# Editing a minibinder against a pentatricopeptide repeat protein

Target, pentatricopeptide repeat-containing protein At5g15300-like from Petrosaviidae (possibly a single domain of it): MIRKSRRKREHAEIWPWCRSLRALRQIHGLMVVRGFLSDPSTLRELIFCSAISIPFAMPYALQLFDQIPHPDLFIWNTVIRGAAHTATPLDAVSLFSRMELSGARPNKLTFPFLLRACTKLSSPFLGSQFHSKILKLG

Starting design, a 93-residue minibinder: MADKFSLRFAFSLADEIMKEFFGDGPEDQEDGDDFLDIFIEVELEEYAKFKKKVEENEDISEEELDKLEEEFEKRMEKKLKKKVKKMLKKRKQ

The two are predicted to dock like this:
């Protein structure tokens, strides 16, 4: 059996190489052709690369996100985090509103980035709204 | 799935070749992106050939599948190294 030497190669990942928009487009295309776009872990990595890892790729992240019919909690928190770190922090608040309207329930990881967005917007009213929601989580 | 196994091998090979030719990583982001373009082109091409051979053999044995996987792996490695060396020669000119 010649498969024994191949075990050590199974640990490598492609996602550390996803460091530019060009790389992201190529990896995304690979995942589409190979049929992995329905896999939740692939979607999470694509969203994380575009929203967090790659500068100025948030529009790509949002286009991909809009094509996901039932984003999981990791994906919601990741796009909110990404939006909070851009020049348009109001987008993070809008994404949170969409999250609640979709029936997805925020958790304690949802709010730190929203509070950061509120600081950038200079909105103590929104900040107090989010603090109230955190307290209700307990 | 067999599809995930072959893709995981391809990722491992790409990482190995990256370390061989670029060490800790390419100094130029364009070199890294060019390598990735080459990798994806070769992977999709060789995977298509591999999948066609598997589908042509409706009653494929585990031994024959292992041989096809090894053939895919060897062709991937040879083709990637050849194309990466060619890419690097062009950049030194």

The site ran from the target's arginine-rich N-terminal loop, past its Trp17, to a helical face bearing Arg22, Ala23, Gln26, Ile27, Leu30 and Arg34. Binder helices 1 and 2 covered most of it, while helix 3 reached toward the target's N-terminus. All structures and binding outcomes here came from computational prediction, and none was measured in the laboratory.

Each trial was compared with the baseline, the best design up to that point. Target residues are marked as such, and all others belong to the binder.

## The target's helical face and flanking arginines

The first trial, Ile40Gln + Asp66Gln, lowered predicted affinity sharply. Ile40 in helix 2 had rested on target Gln26 and Leu30, and Asp66 in helix 3 had formed a salt bridge with target Arg3. The variant could not be placed on the target with confidence. A polar amide may suit the greasy surface of a leucine poorly, but an acid was removed at the same time, so the cause remained open.

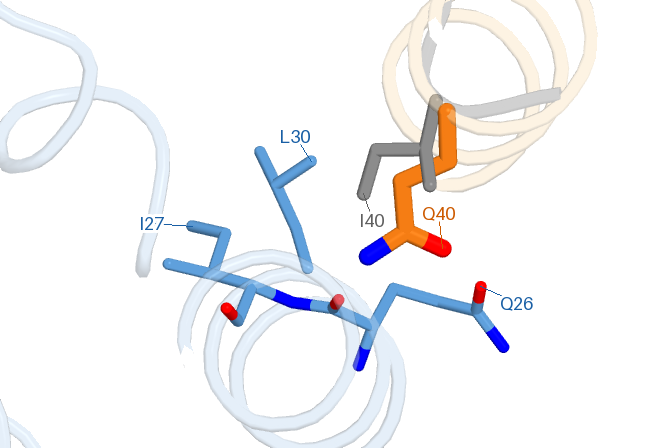
Ile40Gln near target Gln26, Ile27 and Leu30, with the variant laid onto the earlier pose (old side chain gray, new one orange, target residues blue). Each close-up shows one of several predicted models, with close polar atoms joined by dashes; only those that persist from model to model count as bonds in the text.

With Asp37Glu, predicted affinity increased, and the edit entered the baseline. Both acids at this helix 2 position paired with target Arg22 and lay against target Gln26, although Ala14 lost its contact with target Trp17 in the variant. Glutamate's extra methylene may have let the same charge reach the arginine more comfortably.

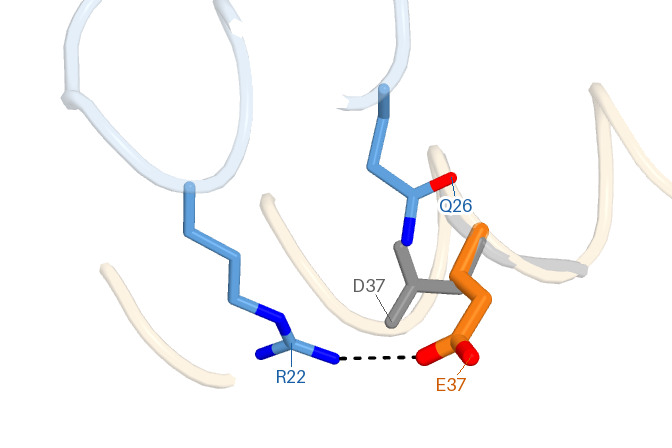
Asp37Glu with target Arg22 and Gln26.

Glu16Leu + Tyr47Leu was expected to hurt binding badly. In helix 1, Glu16 had formed a salt bridge with target Arg9, which leucine only grazed. Leu47 still lay against target Arg34, as the tyrosine had. Phe9 also parted from target Arg9, and Glu69 from target Arg6, suggesting a looser hold on the basic loop, though either edit could have contributed.

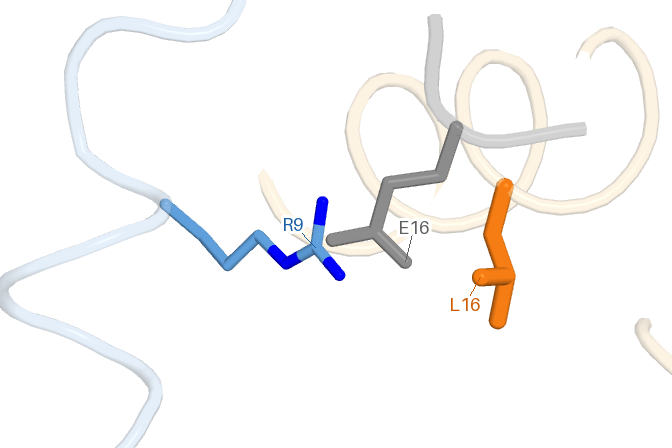
Glu16Leu beside target Arg9.

Predicted affinity was also much lower for Phe5Leu + Glu43Leu. The ring of Phe5 in helix 1 had leaned on target Arg6, whereas leucine found no lasting partner. In helix 2, Leu43 touched target Leu30 but gave up the salt bridge to target Arg34. That arginine gained a bridge to Asp3 while losing Ser6 and Leu44. The new contacts apparently did not make up for the old ones.

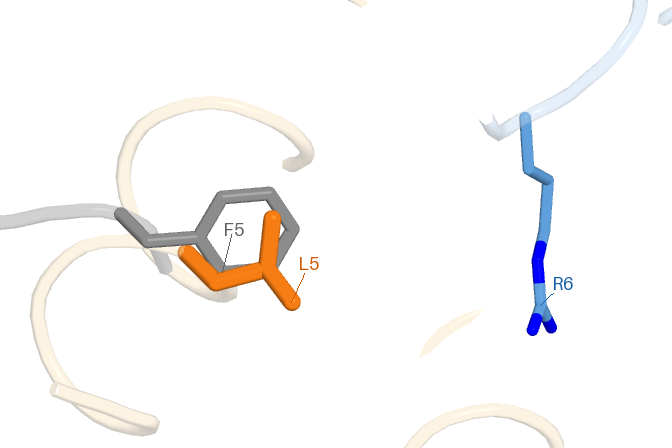
Phe5Leu beside target Arg6.

Leu36Val left predicted affinity about the same and was not kept. Valine preserved this helix 2 position's contacts with target Ala23 and Ile27, and exchanged target Ile14 for Trp17. The nonpolar patch seemed to accept a smaller aliphatic side chain.

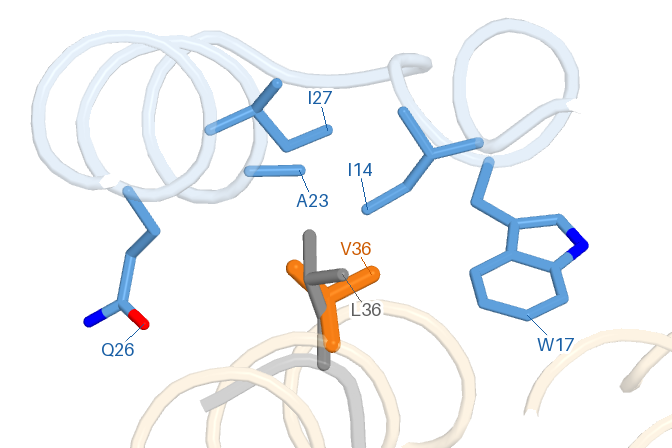
Leu36Val among target Ile14, Trp17, Ala23, Gln26 and Ile27.

For Glu16Arg + Glu43Gln, predicted affinity decreased. Arg16 made no stable contact, plausibly because it shared the charge of target Arg9, the former partner at this position. Gln43 reached target Arg34 with a hydrogen bond in place of the salt bridge. Every trial that removed Glu16 or Glu43 had fared poorly, which suggested that these charges mattered, although neither was tested alone.

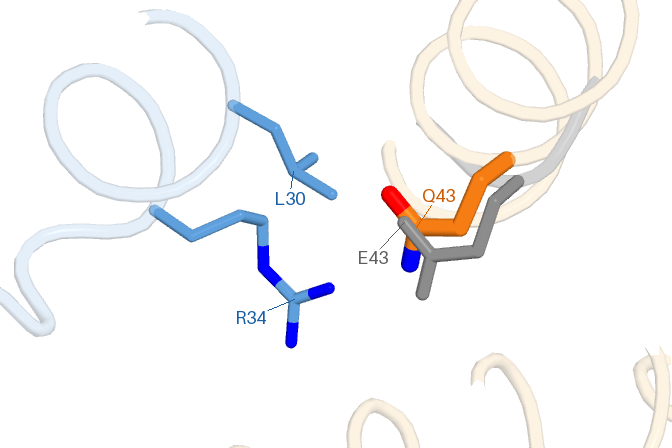
Glu43Gln with target Leu30 and Arg34.

## Helix 3 and the margins of the site

Glu69Tyr + Glu73Gln made little difference to predicted affinity, so the baseline stood. In helix 3, Glu69 had formed salt bridges with target Arg3 and Arg6, while Glu73 had only skirted target Ser5 and Arg6. Neither replacement held a contact, and the bonding around target Arg34 rearranged. Charge pairs on an exposed loop can be worth little, since water competes for both partners.

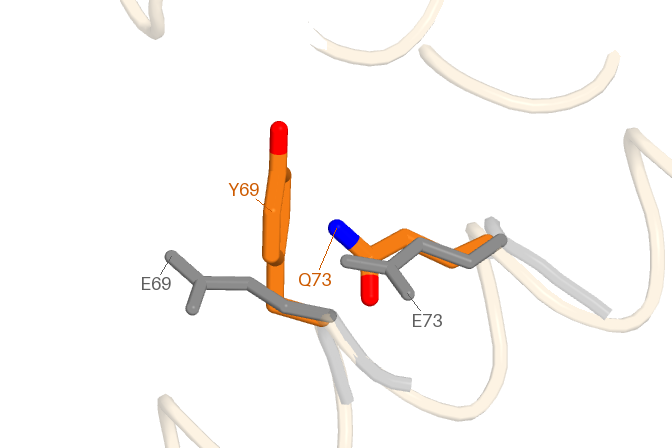
Glu69Tyr + Glu73Gln, with the old binder laid onto the new pose and no target residue close enough to be drawn.

A large decrease in predicted affinity followed Ala14Glu + Leu65Tyr. In helix 1, Glu14 formed a hydrogen bond with target Trp17, which alanine had hardly reached. In helix 3, Tyr65 met target Arg3, where leucine had had no partner. However, the pose shifted, separating Glu16 from target Arg9, and Ser6 and Leu44 from target Arg34. Either larger side chain may have won its contact at the expense of the overall fit.

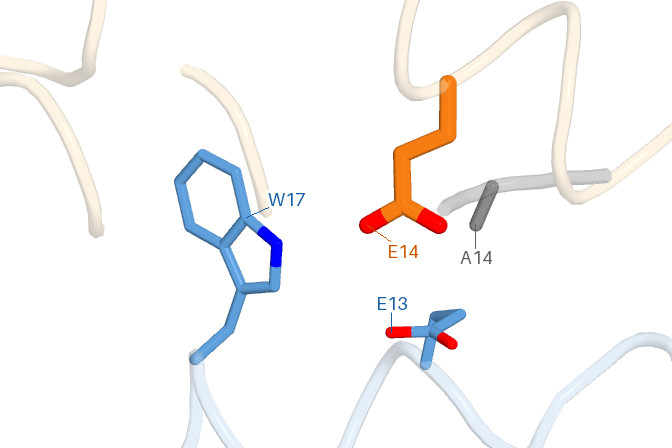
Ala14Glu with target Glu13 and Trp17.

Asp66Phe was expected neither to help nor to hurt, and was set aside. The aspartate had touched target Ile2 and paired with target Arg3, whereas the ring lay against target Arg6. That salt bridge thus looked dispensable, which made Ile40Gln the likelier, though unproven, cause of the first trial's result.

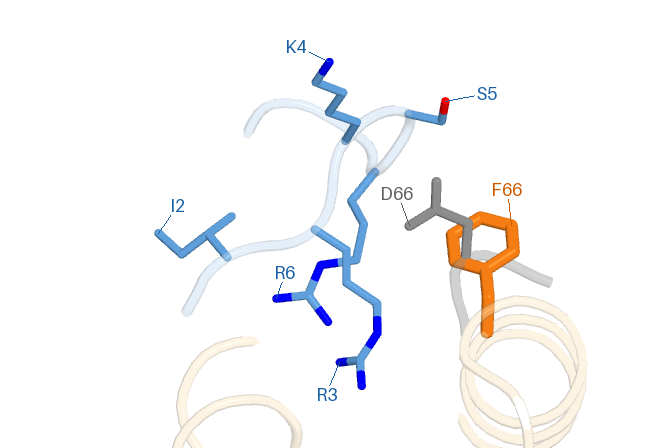
Asp66Phe beside the target stretch from Ile2 to Arg6.

Predicted affinity held steady with Asp3Glu + Phe35Met, and neither edit was retained. Glu3 in helix 1 kept the contact with target Phe36 and the backbone hydrogen bond to target Arg34, a bond that needs no particular side chain. Met35 in helix 2 largely lost the phenylalanine's contact with target Trp17, but Ala14 and Phe39 moved against that ring, perhaps compensating.

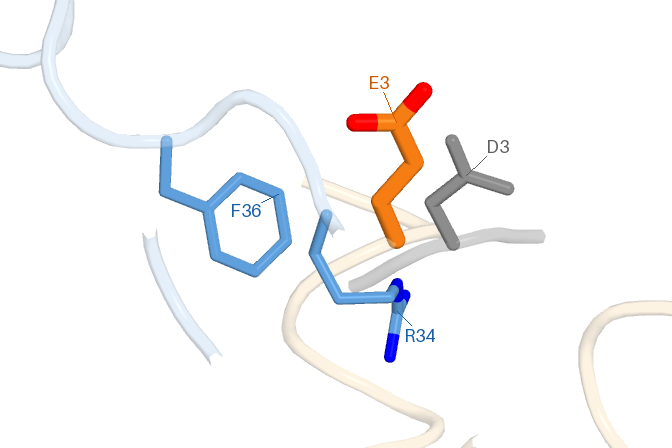
Asp3Glu with target Arg34 and Phe36.

## Helix 1 and the target's N-terminal loop

Phe9Tyr + Leu65Met raised predicted affinity, and both edits joined the baseline. The ring at position 9 moved from target Arg9 to target Arg7, while position 65 had no stable target contact before or after. Tyrosine offers a flat face and a polar hydroxyl, a reasonable match for an arginine-rich loop. It was the more obvious explanation, but an indirect effect of methionine could not be excluded.

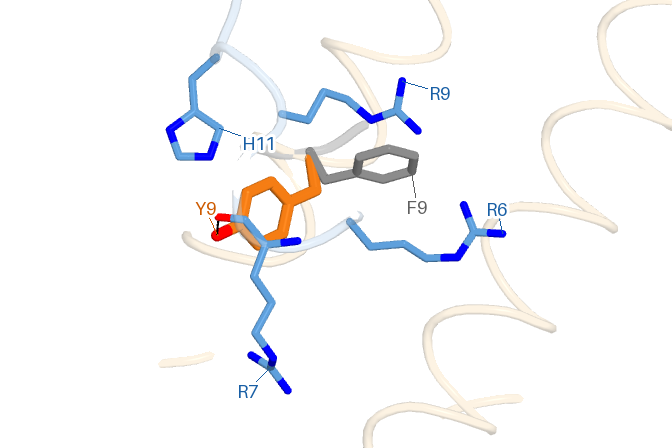
Phe9Tyr among target Arg6, Arg7, Arg9 and His11.

The pair Tyr9Arg + Asp34Glu was expected to hurt binding. The binder's new arginine traded target Arg7 for target Arg9 and Glu10, and sat close to the like charge of target Arg6, which lost its salt bridge to Glu73. In helix 2, Glu34 scarcely reached target Arg22, with which aspartate had paired. Both repulsion and lost pairing were plausible causes. Lengthening an acid had suited position 37, but did not preserve the bridge here.

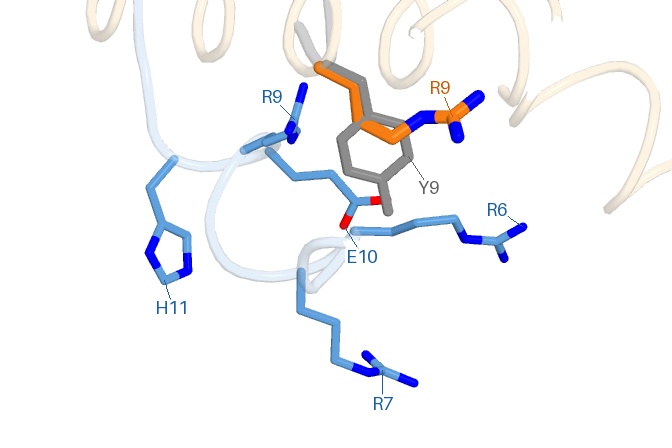
Tyr9Arg among target Arg6, Arg7, Arg9, Glu10 and His11.

Phe11Arg produced no clear change in predicted affinity and was not adopted. Like phenylalanine, arginine lay against target Ala12, Glu13 and Trp17. It lost target Ile14 but added a hydrogen bond to the backbone of target Glu13. Its long stem and polar tip may have offset the missing ring.

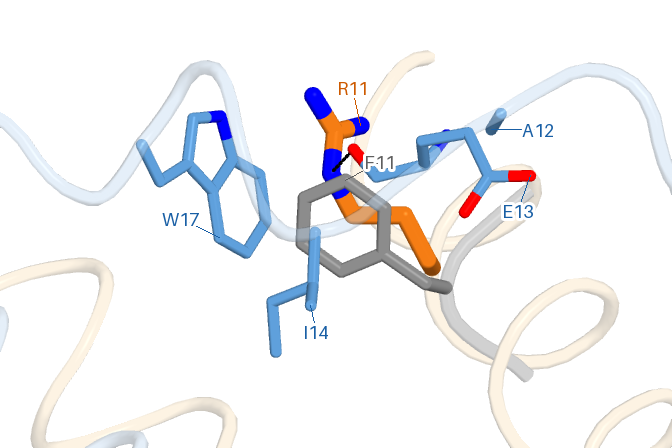
Phe11Arg with target Ala12, Glu13, Ile14 and Trp17.

## Around the target's Trp17 and the rim

With Leu36Tyr, predicted affinity fell steeply. Leucine had nestled against target Ile14, Ala23 and Ile27, but the tyrosine variant had no reliable binding pose. Since valine had been tolerated, the likely problem was forcing a bulky ring with a polar tip into a snug nonpolar space.

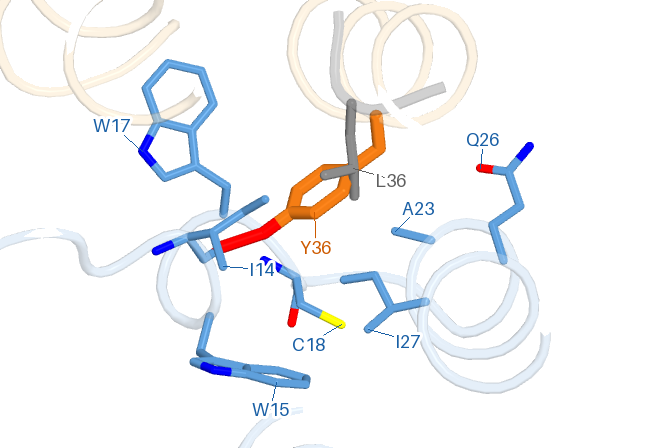
Leu36Tyr with target Ile14, Trp17, Ala23, Ile27 and their neighbours.

Glu73Gln on its own gave lower predicted affinity. In this baseline, Glu73 formed salt bridges with target Arg6 and Arg9, whereas glutamine only brushed target Arg6. The same edit had been tolerated alongside Glu69Tyr, when Glu73 was hardly engaged. The value of the charge therefore seemed to depend on whether the arginines lay within reach.

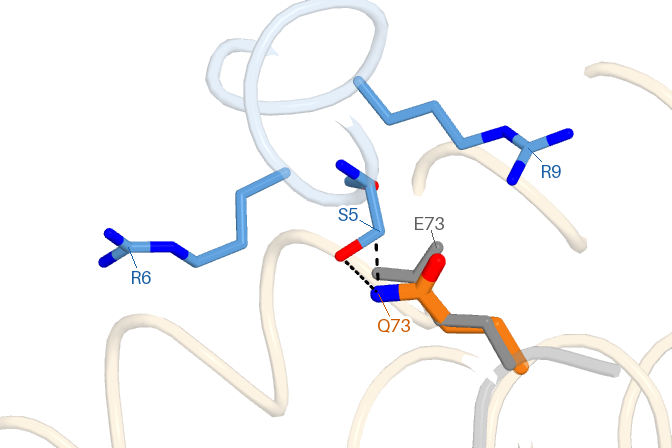
Glu73Gln near target Ser5, Arg6 and Arg9.

Predicted affinity was essentially unchanged by Pro26Glu, which was dropped. Proline, in a binder loop, had touched target Trp17, while glutamate made no persistent contact. Elsewhere, Leu7 and Arg8 took over from Leu36 against target Ile14. The proline contact appeared to be peripheral.

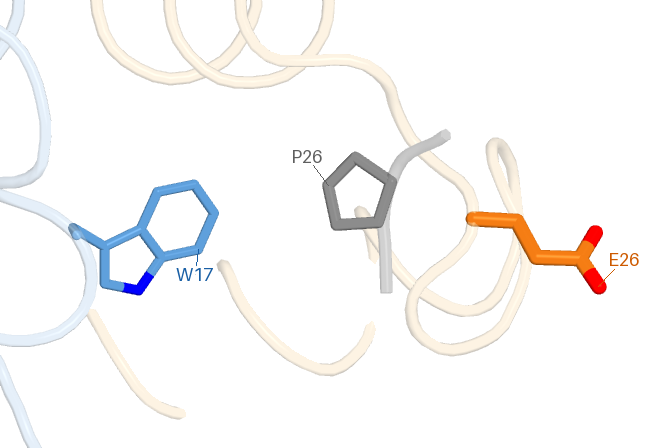
Pro26Glu near target Trp17.

Met18Lys + Glu70Asp was expected to help, and the pair became part of the baseline. Lys18 in helix 1 lay against target Trp17, as methionine had, and Asp15 gained a hydrogen bond to that tryptophan. Lysine can rest its aliphatic stem on a ring while its charge stays solvated. In helix 3, Asp70 lost the glutamate's marginal contact with target Arg6. Improved packing around the tryptophan was a possible reason, but neither edit was isolated.

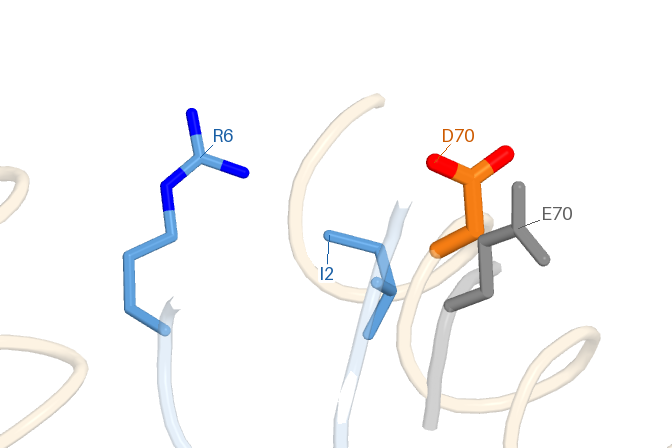
Glu70Asp near target Ile2 and Arg6.

Ile40Val neither raised nor lowered predicted affinity appreciably, so isoleucine stayed. Valine kept target Leu30 but lost target Gln26 and Ile27. Leu36 picked up target Gln26, and Glu69 and Asp70 formed salt bridges with target Arg3 and Arg6, respectively. Set beside the glutamine variant, this suggested that nonpolar character mattered more here than exact size.

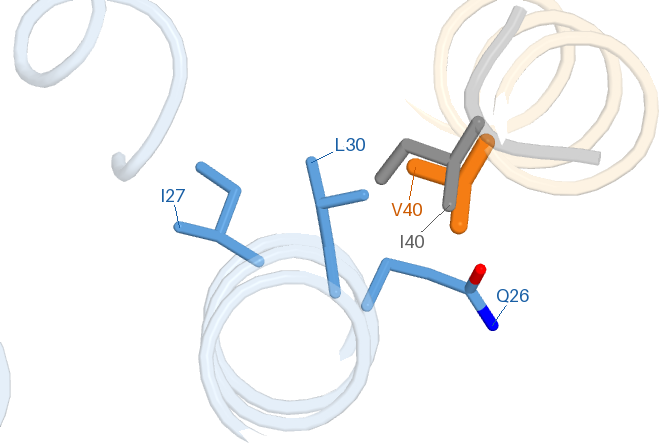
Ile40Val with target Gln26, Ile27 and Leu30.

Under Gly32Lys + Lys51Glu, predicted affinity decreased. Neither helix 2 position had held a target contact, and Glu51 still had none. Lys32 formed a hydrogen bond to the backbone of target Pro16 and lay against target Trp17. Meanwhile, Asp3 and Lys4 lost target Phe36, so the gain at one end of the site may have unsettled the other.

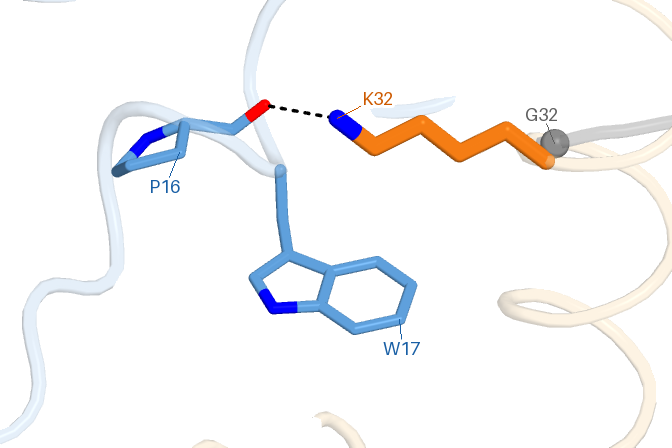
Gly32Lys with target Pro16 and Trp17.

## The whole interface

The best design carried Phe9Tyr + Met18Lys + Asp37Glu + Leu65Met + Glu70Asp. Its predicted affinity was much higher than that of the starting design, and its interface was modelled with confidence.

Final design: MADKFSLRYAFSLADEIKKEFFGDGPEDQEDGDDFLEIFIEVELEEYAKFKKKVEENEDISEEEMDKLEDEFEKRMEKKLKKKVKKMLKKRKQ

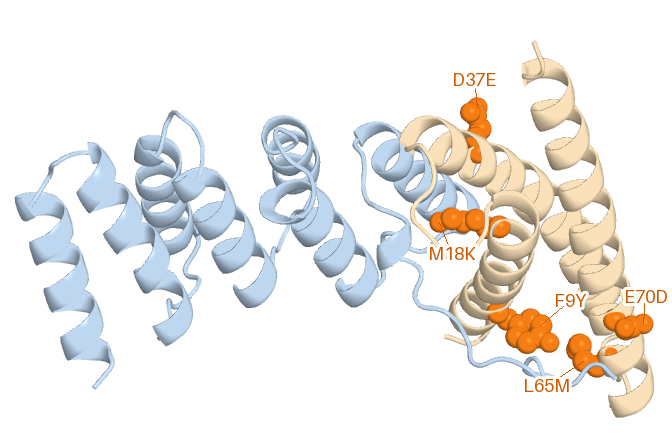
The final complex, with the target pale blue, the binder pale orange and side chains that differ from the start as orange spheres.

The predictions favored a nonpolar centre, with Leu7, Leu36, Ile40 and Leu44 covering the target's face around Ala23, Ile27, Leu30 and Met31. Positions 36 and 40 suited compact aliphatic side chains, and each tolerated valine. Target Trp17 was surrounded by Phe11, Ala14, Asp15, Lys18 and Phe35, with some room for substitution at positions 11 and 35.

Around that centre, the predictions favored acids facing the target's arginines: Asp34 and Glu37 for target Arg22, Glu43 for target Arg34, and Glu16 and Glu73 for target Arg9. Single edits supported this only at positions 37 and 73, and the acids at 66 and 69 appeared replaceable. Position 9 seemed best served by an aromatic ring against the target's loop.

The changes to avoid, by these predictions, were a bulky ring at position 36 and, on the weaker evidence of paired edits, a polar side chain at 40 or a positive charge at 9 or 16. Larger side chains that added a local contact while displacing established ones also tended to lower predicted affinity.